Interviewer: This site mixes exposed hydrophobic side chains with charged groups and loop backbone, so a binder has to cover greasy surface without leaving polar atoms unpartnered. The target is a DUF4158 domain-containing protein from Actinomycetes, and the binder is a 92-residue minibinder.

The target sequence is: MSEKMFSEEQLEQLRSFPEISADELIRYFTPTSADVAFVDPGRGRRSVDQLGMLVQLCTLPWLGFVPDDVASAPPAAVARVAERLGVSPAALSLYGHRAQTRSDHLGQVAKYLEWQTAPAGSRAGTVPAGSGDGA

The starting binder is: SSITKEELKKLLEKILKIMKEGRKNNEPKDFDEIIEVFEKELKFSIDEEPFDILIELVEEDAGKYGVDVDIVIRLLKRILKVAKEKEEEENQ

Folding the sequences together gives this model.
Amino acid sequence: MSEKMFSEEQLEQLRSFPEISADELIRYFTPTSADVAFVDPGRGRRSVDQLGMLVQLCTLPWLGFVPDDVASAPPAAVARVAERLGVSPAALSLYGHRAQTRSDHLGQVAKYLEWQTAPAGSRAGTVPAGSGDGA
Amino acid sequence: SSITKEELKKLLEKILKIMKEGRKNNEPKDFDEIIEVFEKELKFSIDEEPFDILIELVEEDAGKYGVDVDIVIRLLKRILKVAKEKEEEENQ
Repeated sequence: MSEKMFSEEQLEQLRSFPEISADELIRYFTPTSADVAFVDPGRGRRSVDQLGMLVQLCTLPWLGFVPDDVASAPPAAVARVAERLGVSPAALSLYGHRAQTRSDHLGQVAKYLEWQTAPAGSRAGTVPAGSGDGA
Repeated sequence: SSITKEELKKLLEKILKIMKEGRKNNEPKDFDEIIEVFEKELKFSIDEEPFDILIELVEEDAGKYGVDVDIVIRLLKRILKVAKEKEEEENQ
């Protein structure tokens, strides 16, 4: 058995949402009108699911994965996306209880973002942060 | 018992391969696999130097790996931060 580098608490911390900076909040949690239309296509998707999917949509480019406990996303980030949807941010507490539903939503989000084929740092309308090029 | 730059490069390549495959699946268990690689390959005191070398390797070769540089750097910095918090707790 290999020597463990991290405690179980530290591993859970690494799998969880990190603190978010003001720059990250603006950069990653400012959904476009297209993003909103994607999660709210007029097909009767519940507000809880719209909010959960939009949080996942914004998180994926930010972290490269989405923590299992989507409801634990930073409150400021949730508030920003909930405002765009016109729903209460508190609704997120009802999201993600069924792992299959959460996983299905993440698959749809990844496909919408063309996540599998996107170049490094590219999201719709986003450019890579260049250190020393065009700064 | 210092880890070499070549060993760090091999570690980074393993992590980037896992991240590339995980992007196809977008599943949390692929992230767990990254952590398992760190636990198995990094069996040293928590120092900033190995992580500085890893970050430099990512910045130098970002295009070669086909993975979002910002995400990899953020992951490495988060891992270092969490590891340093453990070391500080043990020293107090």

How do they meet?

Designer: All the structures and binding effects here are computed, and none is measured. Binder helix 2 lies against target Met5, Phe6, Leu14 and Arg15, helix 4 reaches from target Gln10 to Trp62, and helix 1 meets target Trp115. Each design is compared with the best so far, the template.

Interviewer: What happens with binder mutations Arg23Met, Lys43Phe and Arg78Val?

Designer: Predicted affinity decreases sharply. Binder Arg23 originally hydrogen-bonds to the target backbone at Trp115, and Arg78 does so at Gln13, while Lys43 has no stable contact. Neither arginine's replacement can supply that bond, but the design has no reliable pose, and the blame cannot be assigned.

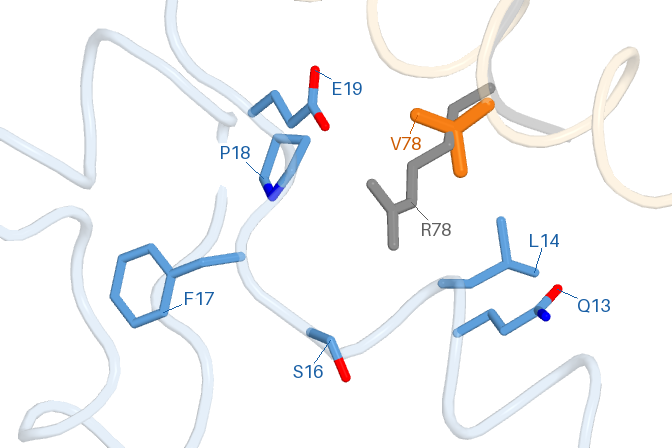
Binder Arg78Val is shown with the old side chain gray, the new one orange, and target residues, including Gln13, Leu14 and Pro18, blue. Dashes in these pictures mark polar contacts in a single prediction; some don't hold up in repeat predictions, and the text doesn't count them.

Interviewer: What about Lys29Tyr?

Designer: This design is predicted to bind much more tightly and becomes the template. The loop lysine has no lasting partner, whereas tyrosine rests against target Gly64 and Phe65 and hydrogen-bonds to the Leu63 backbone. The pose shifts, and the tyrosine's own backbone pairs with that of Gly64. An aromatic ring probably helps seat one loop against the other.

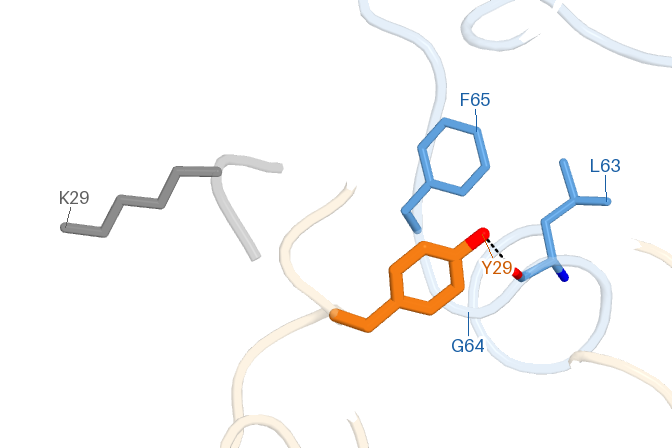
Binder Lys29Tyr is shown near target Leu63, Gly64 and Phe65, with the old binder laid onto the new pose.

Interviewer: How does Arg23Ile fare?

Designer: It is predicted to be very damaging. In this template, the helix 1 arginine has no persistent target contact, while isoleucine touches target Trp115. The contacts do not explain the loss.

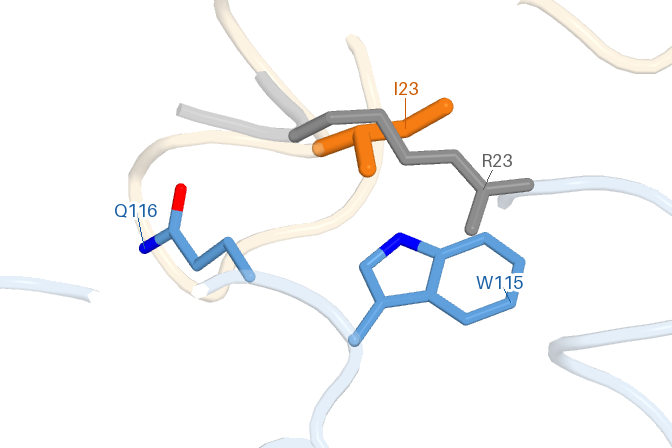
Binder Arg23Ile appears beside target Trp115 and Gln116.

Interviewer: And Arg23Tyr, Lys24Asn and Lys64Val together?

Designer: Much weaker binding is predicted. None of the original side chains holds the target steadily here, and the variant cannot be placed with confidence. Each mutation removes a positive charge, which might affect the binder's fold or its longer-range attraction.

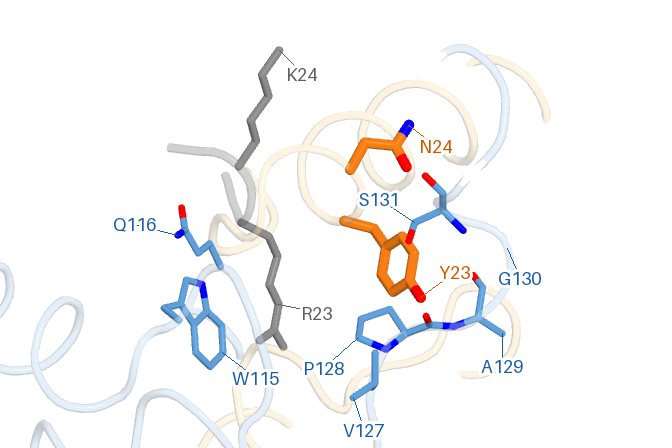
Binder Arg23Tyr and Lys24Asn are laid onto the earlier pose near target Trp115 and Gln116.

Interviewer: What do Asn26Gly, Tyr29Phe and Lys86Arg do?

Designer: Together they are predicted to be advantageous, and all three enter the template. Binder Gly26 only grazes target Ala110, where asparagine rested. Binder Phe29 loses tyrosine's contacts with target Leu63 and Phe65, but keeps the Gly64 backbone pairing and meets Trp115. Binder Arg86 touches target Gln10, as lysine did. The hydroxyl seems dispensable in this combination, though no single mutation can take the credit.

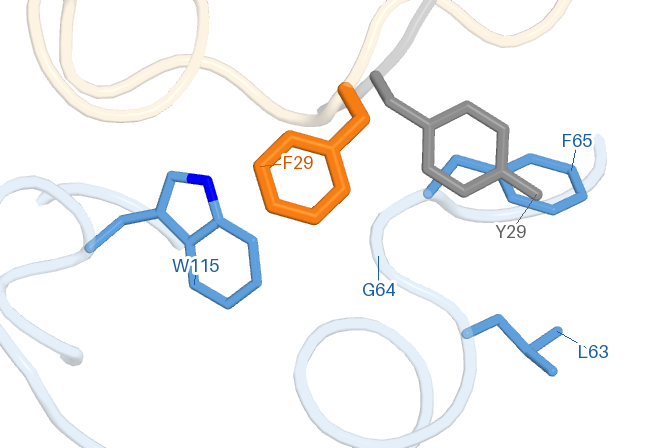
Binder Tyr29Phe is shown with target Leu63, Gly64, Phe65 and Trp115.

Interviewer: What about Phe31Leu?

Designer: It is predicted to be tolerated, with no gain, so the template stays. On helix 2, phenylalanine lies against target Leu14, Arg15 and Phe65. Leucine keeps the latter two, while binder Ile35 picks up target Leu11 and Leu14, perhaps compensating for the smaller side chain.

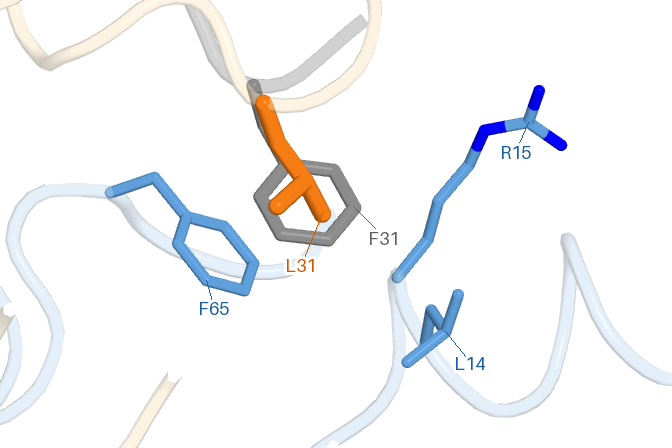
Binder Phe31Leu appears with target Leu14, Arg15 and Phe65.

Interviewer: How does Ile79Glu compare?

Designer: Predicted affinity decreases steeply. This helix 4 isoleucine sits against target Phe6, and the glutamate design finds no dependable pose. Burying a carboxylate beside that ring would probably cost its hydration without offering a partner in return.

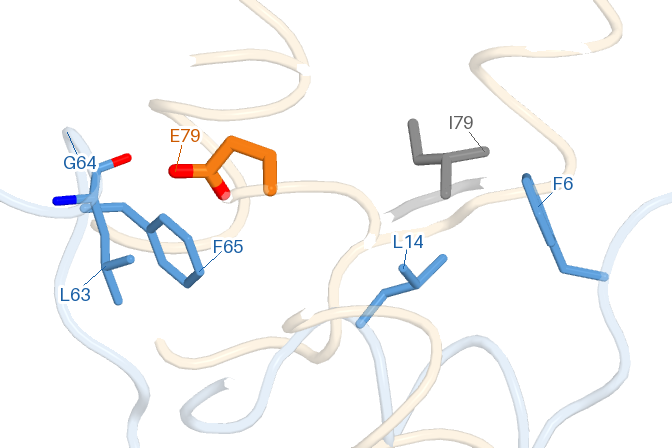
Binder Ile79Glu is laid onto the earlier pose near target Phe6, Leu14 and Phe65.

Interviewer: And Phe38Tyr?

Designer: That is predicted to be very harmful. The helix 2 phenylalanine only brushes target Met5, while tyrosine engages Met5 and Phe6. Binder Glu39, Val82 and Ala83 also gain contacts with Phe6, but binder Leu42 and Ile46 lose their hold on this segment. The added hydroxyl may force a less favorable packing arrangement.

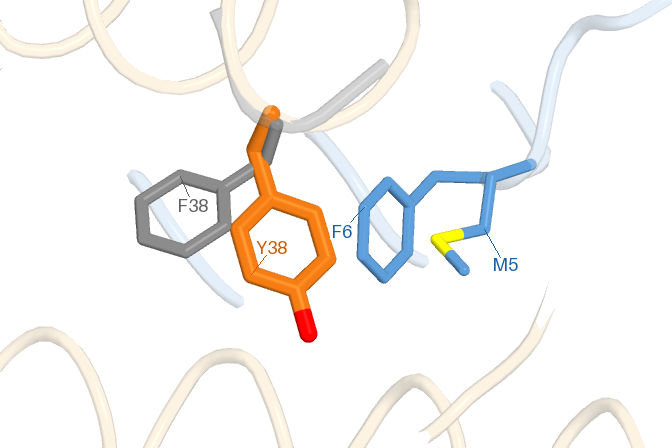
Binder Phe38Tyr is shown beside target Met5 and Phe6.

Interviewer: What does Ile46Val do?

Designer: Predicted affinity is essentially unchanged, and isoleucine stays. It reaches from a loop to target Met5 and Phe6, whereas the shorter valine just skims Met5. That contact alone apparently contributes little.

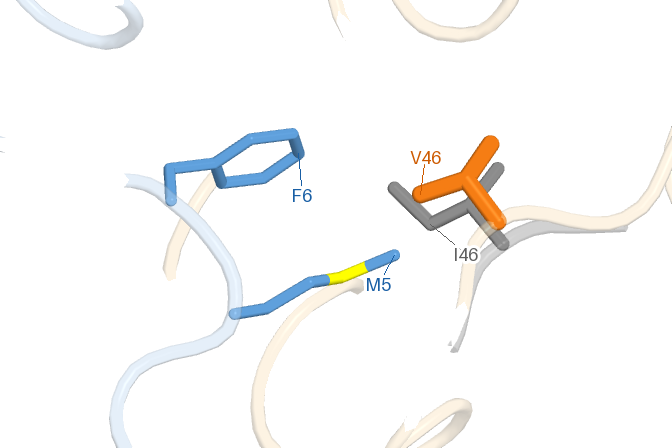
Binder Ile46Val appears with target Met5 and Phe6.

Interviewer: What about Asn25Ser, Pro28Ser and Ile79Tyr?

Designer: The design is predicted to bind far more weakly. Binder position 25 remains marginal, position 79 still meets target Phe6, and position 28 trades target Leu60 and Leu106 for Phe65. The pose shifts, and binder Phe29 loses its backbone bond to target Gly64, although binder Glu27 gains a salt bridge to target Arg102. Losing proline's rigidity may unsettle the loop, but that mutation is not isolated.

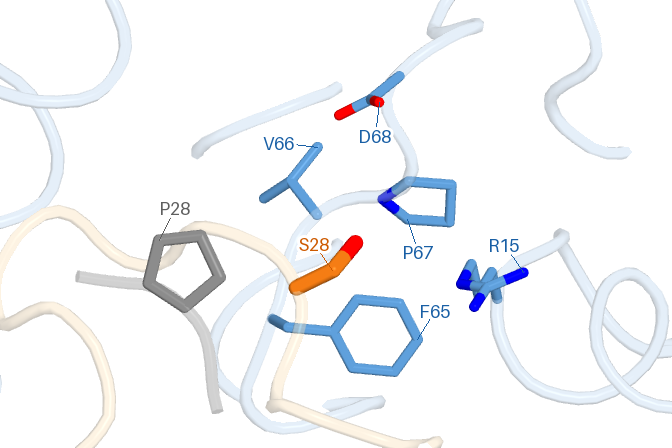
Binder Pro28Ser is shown near target Phe65, Val66 and Asp68, with the old binder laid onto the new pose.

Interviewer: How does Ile18Val fare?

Designer: It is predicted to be harmless, but is not kept. Neither side chain at this helix 1 position steadily touches the target, and small contact changes along helix 4 seem to matter little.

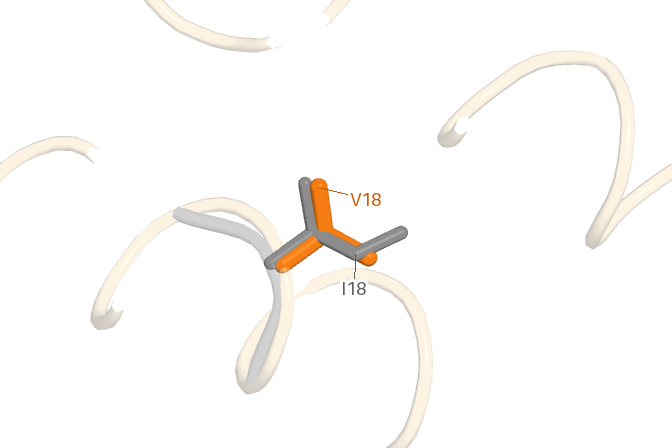
Binder Ile18Val is shown with no target residue close enough to draw.

Interviewer: And Asp47Thr?

Designer: Predicted binding stays about level, so the template stands. Neither residue at this loop position has a regular target partner, suggesting that the interface does not need this charge.

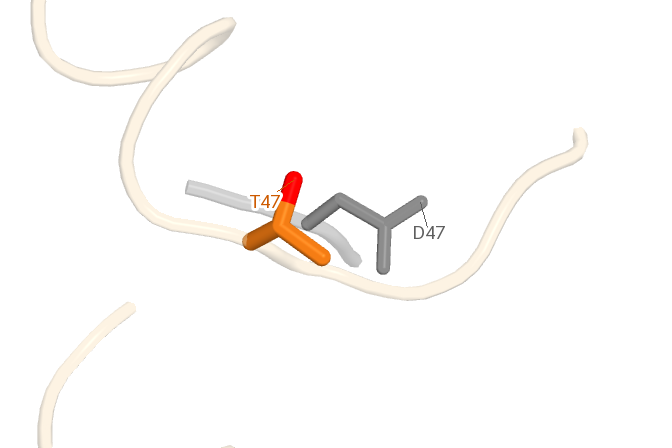
Binder Asp47Thr appears with no target residue near enough to include.

Interviewer: What happens with Phe31Ala?

Designer: A large decrease in affinity is predicted. Alanine retains target Phe65 but loses Leu14 and Arg15, and neighboring binder Phe29 moves off target Trp115 toward Leu63 and Phe65. Since leucine is tolerated, position 31 seems to need hydrophobic bulk, though not necessarily a ring.

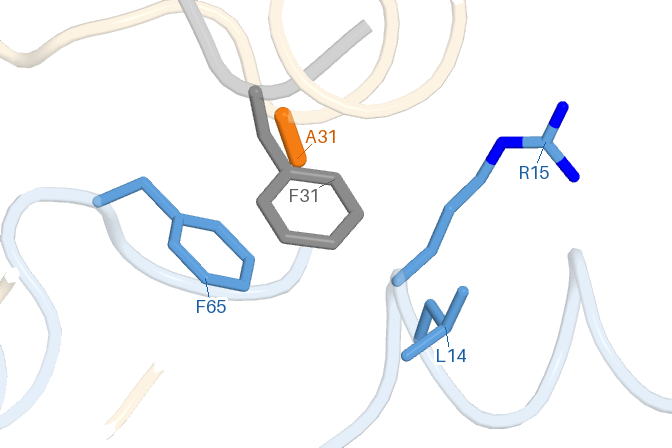
Binder Phe31Ala is shown with target Leu14, Arg15 and Phe65.

Interviewer: What do Lys24Asp, Pro28Met and Leu42Asp do?

Designer: They are predicted to be highly damaging as a set. Binder position 24 loses its backbone hydrogen bond to target Gln116, position 28 keeps target Leu106 but loses Leu60, and position 42 leaves target Met5. Binder Phe29 also loses its backbone bond to target Gly64. Aspartate is a poor partner for methionine, but any of these losses could matter.

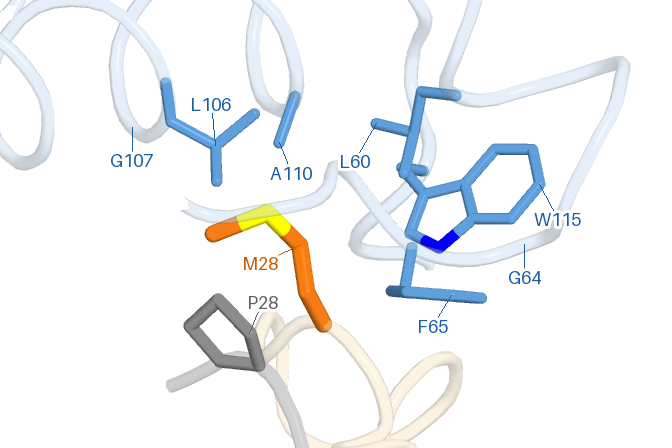
Binder Pro28Met appears near target Leu60, Leu106 and Ala110.

Interviewer: And Arg23Lys, Phe38Trp and Ile71Phe?

Designer: This combination is predicted to bind much more weakly. In the current template, binder Arg23 hydrogen-bonds to target Trp115 and lies against it, while lysine touches Gln116 instead. Binder position 71 keeps target Leu63 and Gly64, but Phe29 loses its backbone pairing. Binder Trp38 takes over target Met5 and Phe6 from Ile46, echoing tyrosine there and hinting at crowding without proving it.

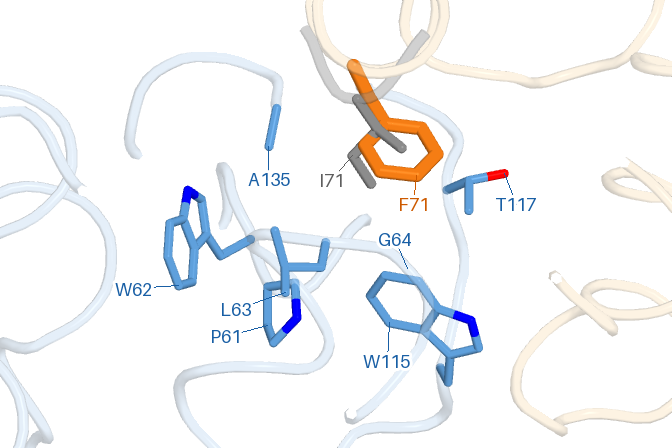
Binder Ile71Phe is shown near target Trp62, Leu63, Gly64 and Trp115.

Interviewer: How do Val67Gln, Ile71Trp and Val82Tyr compare?

Designer: Predicted affinity decreases. Binder Gln67 gives up valine's contact with target Ala120. On helix 4, Trp71 adds hydrogen bonds to the target backbone at Pro61 and Trp62, and Tyr82 adds one to target Gln13. However, the pose shifts, and binder Pro28 leaves target Leu60 and Leu106. The larger rings may gain contacts at the loop's expense.

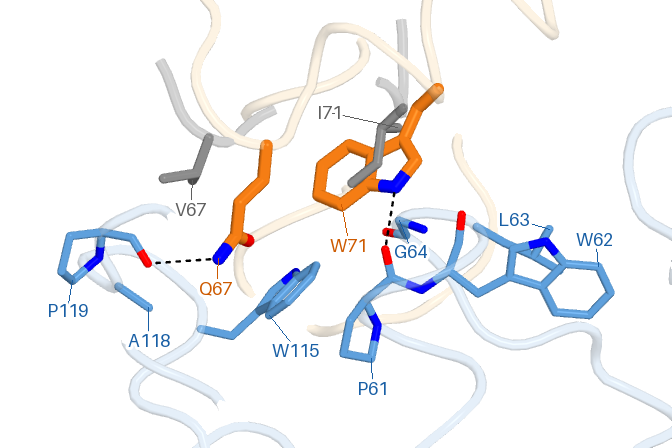
Binder Ile71Trp and Val67Gln appear with target Pro61, Trp62, Trp115 and Ala118.

Interviewer: What about Val69Ala?

Designer: It is predicted to be tolerated without benefit, so valine remains. Neither residue at this helix 4 position holds the target, which probably explains the indifference.

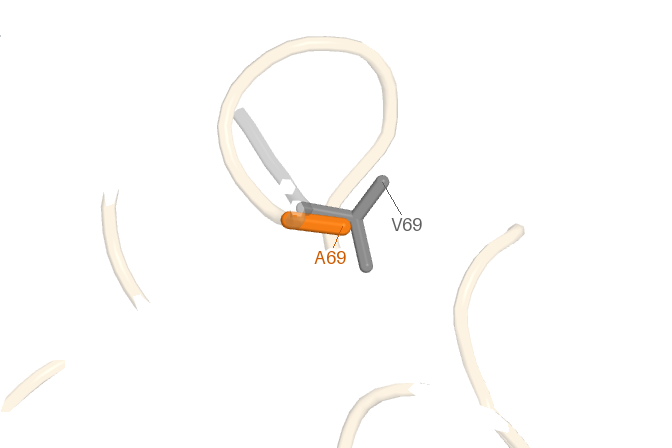
Binder Val69Ala is shown with no target residue within drawing distance.

Interviewer: And Phe31Asp?

Designer: It is predicted to be severely harmful. The ring that meets target Leu14, Arg15 and Phe65 is gone, and no trustworthy pose emerges. Any attraction to Arg15 apparently cannot replace hydrophobic packing, consistent with the leucine and alanine designs.

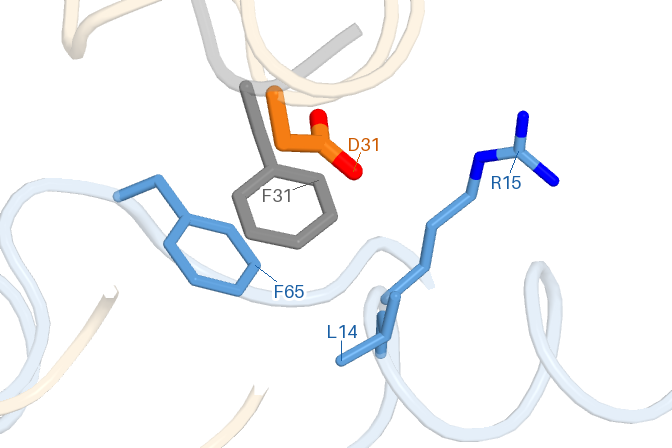
Binder Phe31Asp appears with target Leu14, Arg15 and Phe65.

Interviewer: Which design is best overall?

Designer: The one carrying Asn26Gly, Lys29Phe and Lys86Arg relative to the start. It is predicted to bind much more tightly than the starting binder, with a confidently modelled interface.

Its sequence is: SSITKEELKKLLEKILKIMKEGRKNGEPFDFDEIIEVFEKELKFSIDEEPFDILIELVEEDAGKYGVDVDIVIRLLKRILKVAKEREEEENQ

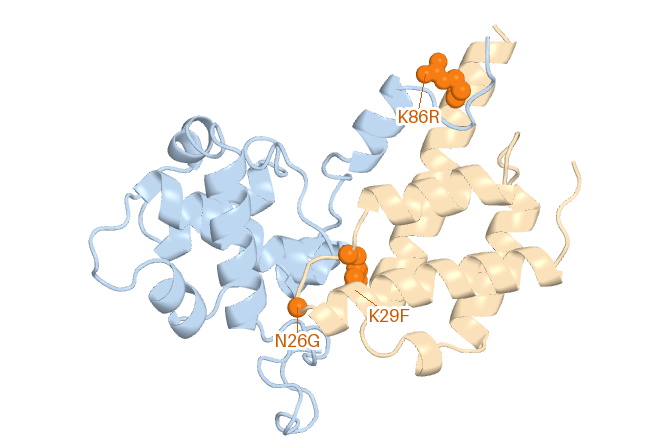
The whole final complex shows the target pale blue, the binder pale orange, and side chains differing from the start as orange spheres.

Interviewer: What does this target want from a binder?

Designer: The predictions favor an aromatic residue at binder position 29, with its backbone paired to target Gly64. They favor a bulky hydrophobe, phenylalanine or leucine, at 31 against target Arg15 and Phe65, along with isoleucine at 79 against target Phe6, phenylalanine at 38 and arginine at 23.

Binder Pro28, Leu42 and Arg78 also look worth keeping, though that evidence comes from combined mutations. Modelled salt bridges, including binder Asp32 to target Arg15 and binder Arg74 to target Glu24, accompany the hydrophobic packing but are untested. Positions 18, 46, 47 and 69 accept modest changes.

The predictions disfavor acidic residues at 31 or 79, alanine at 31, tyrosine at 38, and combinations that dislodge the binder loop around 28 and 29, even when they add contacts elsewhere.